# Recognition of pyruvate synthase by a helical minibinder

A lysine just past a glycine-rich loop marks this site on pyruvate synthase from a candidate division WS1 bacterium. Around it lie a helix bearing a tyrosine, a short strand and several arginine-bearing loops. All structures and binding outcomes described here are computed, not measured.

Target, possibly one domain of the enzyme: MSDMVEVRWHGRGGQGAKTASYILAVAAAEQGWQVQAFPEYGAERRGAPMKSYVRMSHGPLRLRSAVQEPSVVVVLDGTLVAGEHVAAGVPADGLILLNGTEDPAALKQRLGLPDTVKVGVVDATTIATETIGRPIPNTPMLGALAKLGDIVSLQAAEAAVRKTLGTKLAPAVVEGNMQAIQRAYEEVKVA

Starting binder, 87 residues: MKYTEEEAKKLLEFIFFAMKKGYPNEIIKKKIKEFLEFLEEFKKKFEKELKYGNKEADILFELEADLEIILEKFGADDPEDLKKKFK

This is the structural model for those sequences.
Amino acid sequence: MSDMVEVRWHGRGGQGAKTASYILAVAAAEQGWQVQAFPEYGAERRGAPMKSYVRMSHGPLRLRSAVQEPSVVVVLDGTLVAGEHVAAGVPADGLILLNGTEDPAALKQRLGLPDTVKVGVVDATTIATETIGRPIPNTPMLGALAKLGDIVSLQAAEAAVRKTLGTKLAPAVVEGNMQAIQRAYEEVKVA
Amino acid sequence: MKYTEEEAKKLLEFIFFAMKKGYPNEIIKKKIKEFLEFLEEFKKKFEKELKYGNKEADILFELEADLEIILEKFGADDPEDLKKKFK
């Protein structure tokens, strides 16, 4: 499907991949996308790697298959890079976003990626610690995605966070999440 | 199942409210355990529907995204780890 954008999130339990996927889906829906968000079923174990998916299209979405050829990959935990084949299925014009401090050009070379693939790196864990008060990297990565992914605006991501988290978290924590998203948007490095 | 989907949503609303207001952990933990029981029963009841991405899969994912927020609050990796931390 030529207008379909598929996002695969890689994380470990407790890192917020499902929450971030849900928020991304809300943001995309507000911008007029038809959306699905769903986890990879059947592989979840304590401390094990986990995947979550968002599928977006301007046309109807009928089936929920696992995402095999993601346009965008978001990696919440750099320890997953070696063992989880995080770049699998990413097309030549795809995007990989990593929570970490590695130089993105070095990461691209290490993963053997074509020059056409964009690699973004942002220290979302540090940003989250300094803004939200906890080292959970999920919402800052939405800012990096807004900057580089060309699928949701920063404003749509911020509105989606307020909509989904605003009634669930204390106001100061919600505002910390806003600051985290804005910082990651500004700080993500790309190669 | 012990709870309807709407009652489970109300249970989550209470859990988040209680966490924000600083209710005793024992009250919050009891309600979280009730919510976890609902999730297990829901997954069993709709096992086929969940496999094919039906309406039940959308409901479950929203509930699991909310559970993930609870897990983060208590420093837990998954529901079993959360139960361990409640002891």
């Amino acid at each position: 499907m030529s207008d379909m954008v598929e996002v695969r999130w890689h994380g470990r339990g407790g890192q917020g991949a499902k929450t971030a996927s849900y928020i991304l889906a809300v943001a995309a829906a507000e911008q007029g996308w038809q959306v699905q968000a769903f986890p990879e079923y059947g592989a979840e174990r304590r401390g094990a790697p986990m995947k979550s998916y968002v599928r977006m299209s301007h046309g109807p979405l009928r089936l929920r298959s696992a995402v095999q050829e993601p346009s965008v990959v978001v990696v919440l935990d750099g320890t997953l890079v070696a063992g989880e084949h995080v770049a699998a299925g990413v097309p030549a014009d795809g995007l990989i976003l990593l929570n970490g401090t590695e130089d993105p050009a070095a990461l691209k070379q290490r993963l053997g990626l074509p020059d056409t693939v964009k690699v973004g790196v942002v220290d979302a864990t540090t940003i989250a610690t300094e803004t939200i008060g906890r080292p959970i990297p999920n919402t800052p990565m939405l800012g990096a995605l807004a900057k580089l992914g060309d699928i949701v605006s920063l404003q749509a991501a911020e509105a989606a966070v307020r909509k989904t988290l605003g009634t669930k978290l204390a106001p100061a924590v919600v505002e910390g999440n806003m600051q985290a998203i804005q910082r990651a948007y500004e700080e993500v490095k790309v190669a | 199942m012990k709870y309807t989907e709407e009652e489970a949503k109300k249970l989550l609303e209470f859990i988040f409210f209680a966490m924000k207001k600083g209710y005793p952990n024992e009250i919050i933990k009891k309600k979280i355990k009730e919510f976890l029981e609902f999730l297990e029963e829901f997954k069993k009841k709709f096992e086929k529907e969940l496999k094919y991405g039906n309406k039940e899969a959308d409901i479950l994912f929203e509930l699991e995204a909310d559970l993930e927020i609870i897990l983060e609050k208590f420093g837990a990796d998954d529901p079993e780890d959360l139960k361990k931390k409640f002891k």

Mutations always refer to the binder. Each variant is made from the template, the best design so far, and compared with it.

## The third helix and its partners

The first variant is F61→E/E72→D. Binder F61 lies against target K18, S21, Y22 and the A37–P39 strand, while E72 touches target I136 and pairs with R134. Against the template, predicted binding is weaker. E61 gains a salt bridge to target R64 but gives up much of the ring's packing, and D72 keeps only its salt bridge. Lost nonpolar contact is a plausible cause.

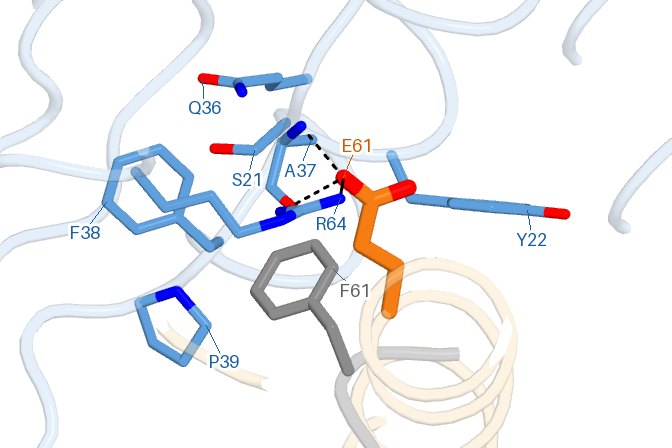
F61→E beside target Y22, A37, F38, P39 and R64, with the old side chain gray, the new one orange and target residues blue. Here and below, any dashes link polar atoms that lie close in one sampled model; the text counts only contacts that most of the models share.

In E68→R/E72→D, the additional residue at stake is binder E68, which hydrogen-bonds to T19 and the backbone of A17–T19 on the target. Predicted affinity falls sharply, and no reliable pose emerges. Backbone NH groups at the start of a helix suit a carboxylate, so arginine is probably a mismatch, although its effect is not isolated.

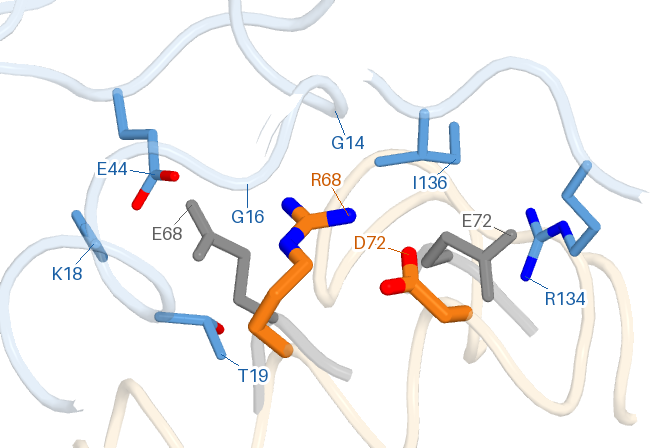
E68→R/E72→D with target G16, K18, T19, R134 and I136.

F46→Y/D58→Y alters binder F46, which has no steady target contact, and D58, which forms a salt bridge with target R64. The pair improves predicted affinity and becomes the template. Y46 still makes no lasting contact, whereas Y58 rests on target Y22 and A37, and binder Y52 now reaches target S65 and A66. The added packing may outweigh the lost ion pair.

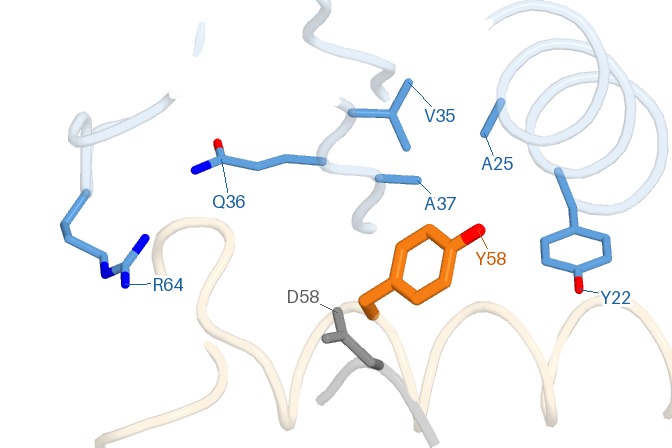
D58→Y near target Y22, A25, A37 and R64.

F61→L replaces the ring lying among target K18, S21, Y22, A37–P39 and now S52. With this mutation, binding is predicted to be better, and it is carried forward. Leucine retains these partners except the serines, while binder L60 gains target P39 and A65 packs against target T19. A smaller hydrophobic side chain may let the helix seat more comfortably.

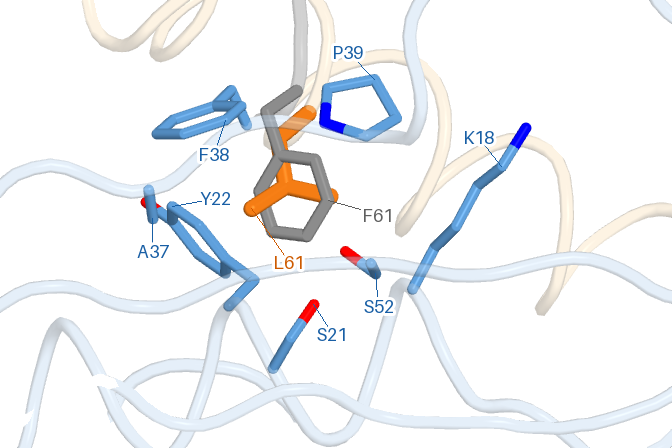
F61→L among target K18, Y22, A37, F38 and P39.

## Loops and polar margins

N54→G/A76→V changes binder N54, which hydrogen-bonds to target R64, and A76, which has no stable partner. Its predicted effect is to reduce binding greatly, leaving no dependable pose. Glycine removes a hydrogen-bonding side chain and may loosen its loop, but valine could also disturb the other loop.

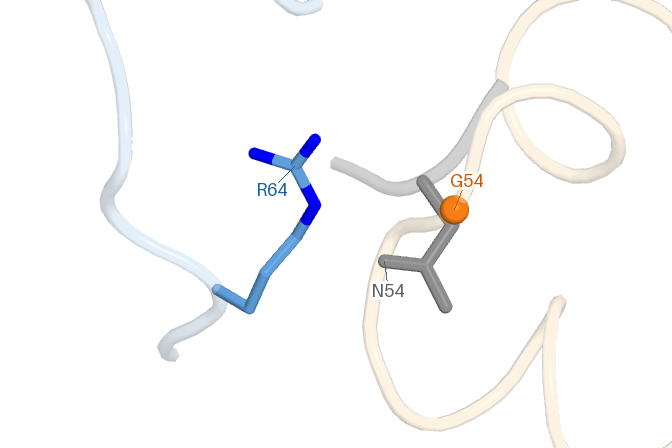
N54→G near target R64, with the variant laid onto the earlier pose.

In E62→L/E64→Q, binder E62 starts out packed and hydrogen-bonded against target Y22, while E64 pairs with target K18 close to the like-charged E44. The variant is predicted to bind about as strongly, so the template stays. L62 still touches Y22, and Q64 hydrogen-bonds to both K18 and E44. Relief of repulsion may offset the lost salt bridge.

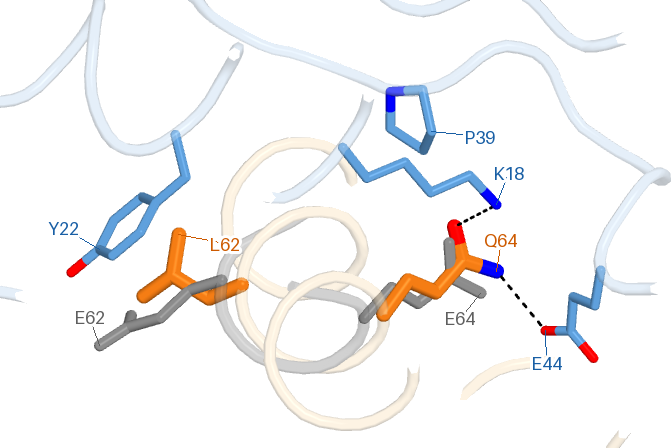
E62→L/E64→Q with target K18, Y22, P39 and E44.

N25→I affects a residue in the binder's second helix with no regular target contact. Predicted binding is equivalent, and the mutation is not kept. Isoleucine finds no partner either, which probably explains the indifference.

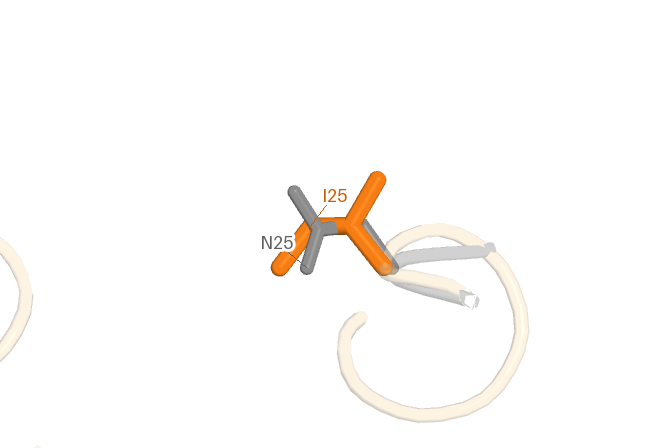
N25→I, with no target residue close enough to draw.

E64→D/E72→N shortens the binder's partner for target K18 and neutralizes E72, which in this template only grazes target R134 and I136. Predicted affinity stays level, and the template stands. D64 preserves the salt bridge, while N72 touches I136 and hydrogen-bonds to R134 through the backbone. Both positions appear to allow some polar variation.

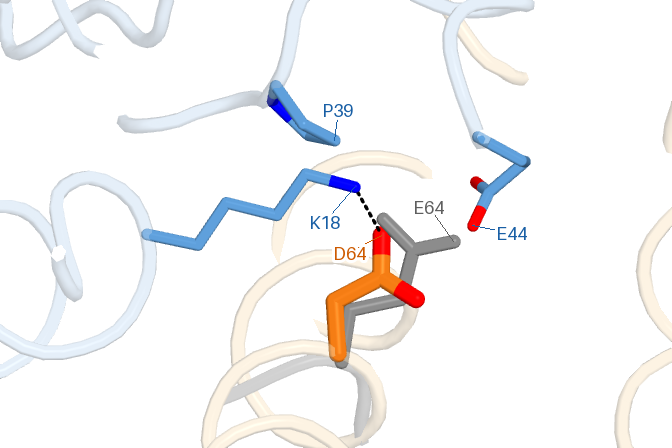
E64→D beside target K18, P39 and E44.

## The rim of the interface

L60→Y/P79→A changes binder L60, which touches target P39, and P79, which has no consistent contact. The pair raises predicted affinity and becomes the template. Y60 spans target P39 and Y41, and binder D78 gains a salt bridge to target R45. The ring may extend the packing, while A79, still without a partner, may let the preceding acidic loop adjust. Their contributions cannot be separated.

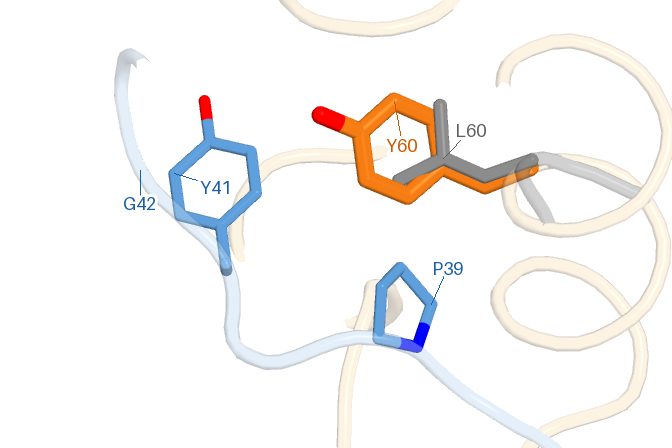
L60→Y with target P39, Y41 and G42.

Y52→F/G53→E alters a binder loop where Y52 covers target R64–A66 and G53 brushes target Q36, F38 and R64. Binding is expected to be poorer. Both new residues merely skim R64, and binder N54 shifts its hydrogen bond from R64 to Q36. Losing the hydroxyl or glycine's conformational freedom may unsettle the loop.

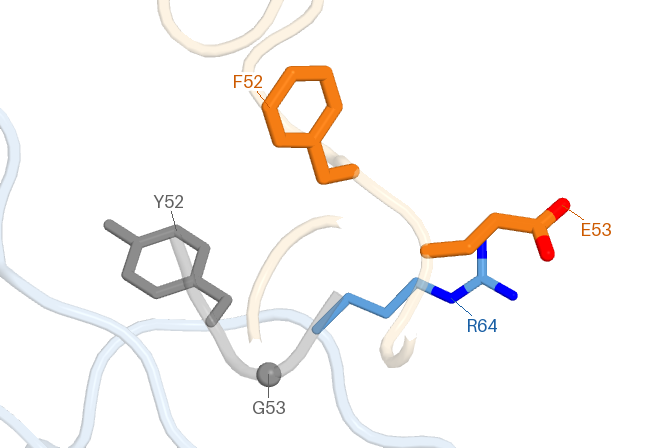
Y52→F/G53→E near target R64, with the old binder laid onto the new pose.

K20→R exchanges a binder lysine resting on target K168. In the prediction this leaves binding as it was, and it is not adopted. Arginine touches target T167–L169 and hydrogen-bonds to the T167 backbone, so the broader contact brings no evident benefit.

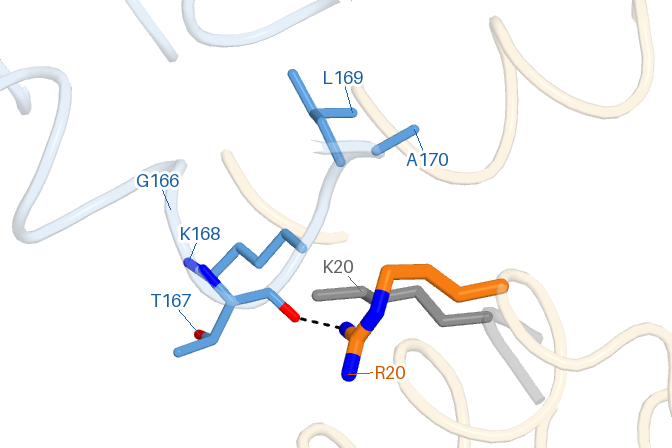
K20→R along target T167, K168 and L169.

In L50→V/E62→H, binder L50 initially touches target Y41, and E62 packs and hydrogen-bonds with target Y22. Computed binding is about as strong, and the template is unchanged. V50 and H62 reproduce those interactions, which likely accounts for the tie.

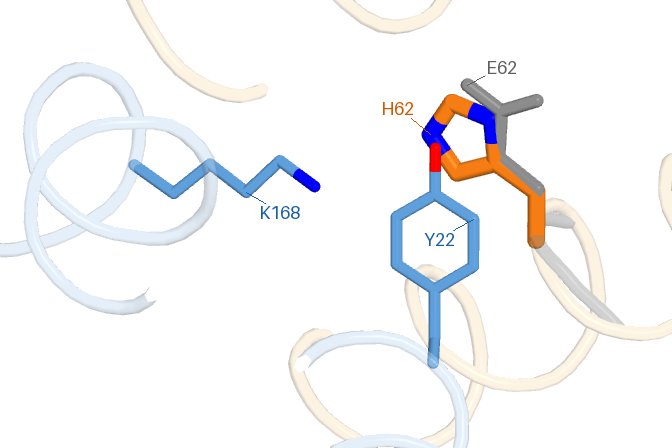
E62→H near target Y22 and K168.

F16→T replaces the binder ring that lies on target K168. Against the template, predicted binding is weaker. Threonine still touches K168, so the contacts alone do not explain the loss. A large ring may cover the lysine's aliphatic stem better, or help support the binder's own fold.

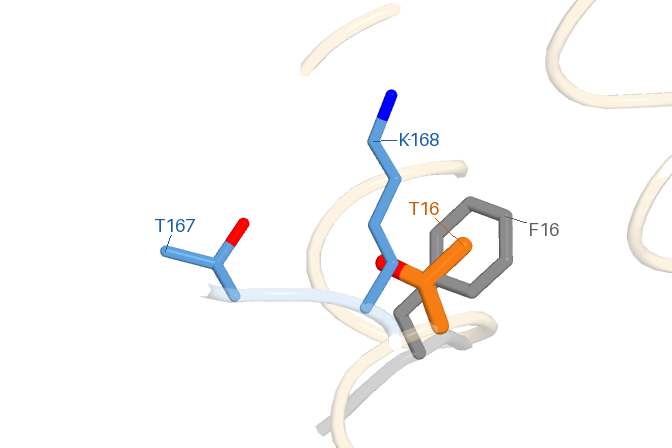
F16→T beside target T167 and K168.

F16→Q/D77→Q combines that position with binder D77, which forms salt bridges to target R45 and R46 and a backbone hydrogen bond with R46. Predicted affinity falls steeply. Q16 still meets K168, but Q77 retains only packing on R46, and binder Y60 leaves target Y41. Removing both the ring and the charge probably compounds the damage.

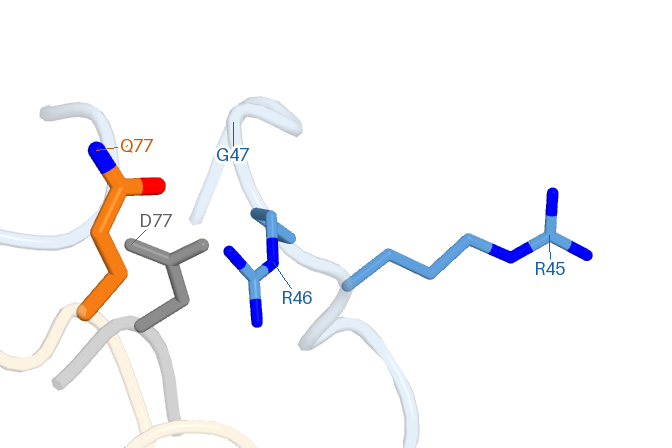
D77→Q with target R45, R46 and G47.

Y52→K/N54→S changes the binder residues that pack on target R64–A66 and hydrogen-bond to R64. It greatly weakens predicted affinity. The binder adopts a different pose, with K52 just reaching target V173 and S52's loop neighbor at position 54 absent from its former site, the new S54 only grazing target R134. The original loop may help orient the binder, and a lysine near R64 could be repelled.

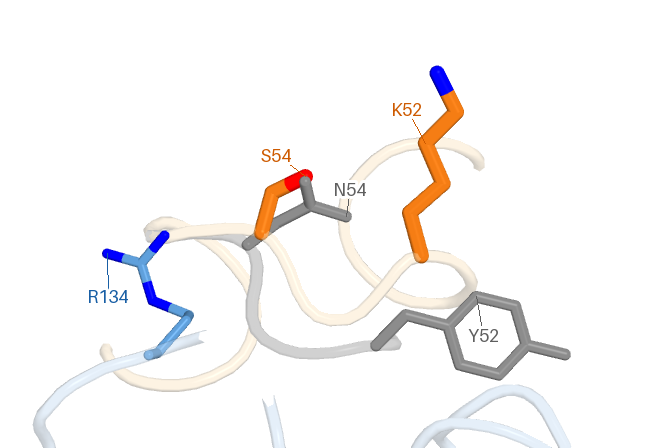
Y52→K/N54→S near target R134, with the old binder laid onto the new pose.

## The patch between helix and strand

L61→V/E62→M alters binder L61, nestled among target K18, Y22 and A37–P39, and E62, which bonds to Y22. Binding is predicted to be poorer. V61 no longer reaches K18 or P39, and M62 touches Y22 without a hydrogen bond. Since leucine at position 62 was tolerated in another pair, valine's short reach is the likelier cause.

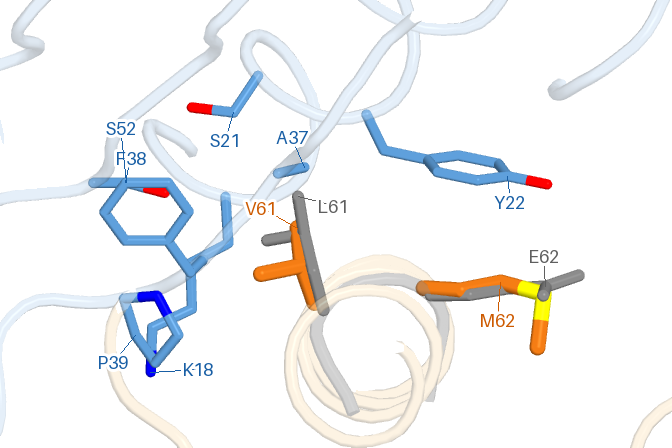
L61→V/E62→M among target K18, Y22, A37, F38 and P39.

G53→A/L61→Y enlarges both the binder glycine lightly touching target Q36, F38 and R64 and the leucine in the central patch. The computed effect is a large reduction in binding. Y61 adds hydrogen bonds to target S21 and S52, and A53 gains a backbone bond to R64, but binder Y52 loses target S65 and A66, and Y58 loses target A25. Added bulk at either position may displace neighboring contacts.

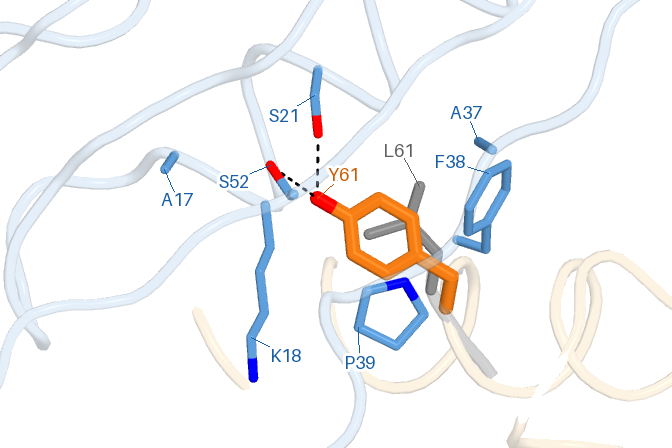
L61→Y among target K18, S21, F38, P39 and S52.

Y58→V/L61→I changes the same leucine along with binder Y58, which covers target Y22, A25 and A37 and shares a backbone hydrogen bond with A37. The variant is predicted to bind far less strongly. V58 scarcely reaches target Q36 and A37, and I61 misses P39. Lost coverage probably matters, and both β-branched residues are less suited to a helix.

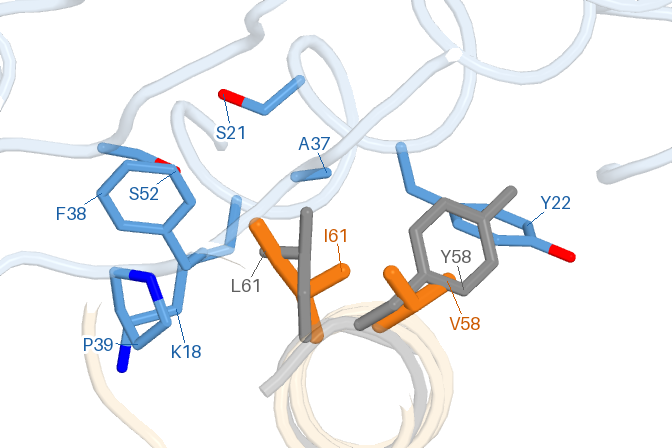
Y58→V/L61→I with target K18, Y22, A37, F38 and P39.

## What the site favors

The best design carries F46→Y/D58→Y/L60→Y/F61→L/P79→A. It is predicted to bind far better than the starting design, with a confidently modelled interface.

Final binder: MKYTEEEAKKLLEFIFFAMKKGYPNEIIKKKIKEFLEFLEEFKKKYEKELKYGNKEAYIYLELEADLEIILEKFGADDAEDLKKKFK

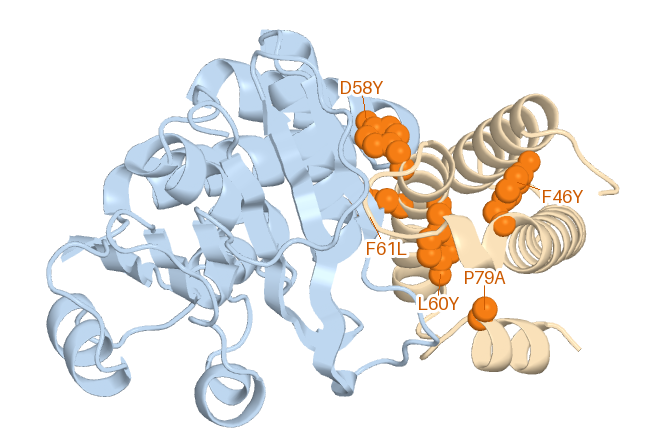
The final complex, with the target pale blue, the binder pale orange and side chains that differ from the start as orange spheres.

The predictions favor a hydrophobic center on the binder's third helix. Leucine at position 61 fits among target K18, Y22 and A37–P39, flanked by tyrosine at 58 over Y22 and A25 and tyrosine at 60 over P39 and Y41. Only leucine's advantage is shown by a single mutation.

Around this center, they favor carboxylates at binder 68, for the target backbone at K18–T19, and at 77–78, for target R45 and R46. They also favor retaining binder F16 against target K168 and the Y52–G53–N54 loop beside target R64. Binder positions 20, 25, 50, 62, 64 and 72 accept at least some substitutions without predicted gain.

The predictions argue against charged, β-branched or bulky aromatic residues at binder 61, a small residue at 58, a polar residue at 16, and reversing the charge at 68 or removing it at 77, though most of this evidence comes from paired mutations. Extra hydrogen bonds alone do not ensure better predicted binding, especially when neighboring packing is lost.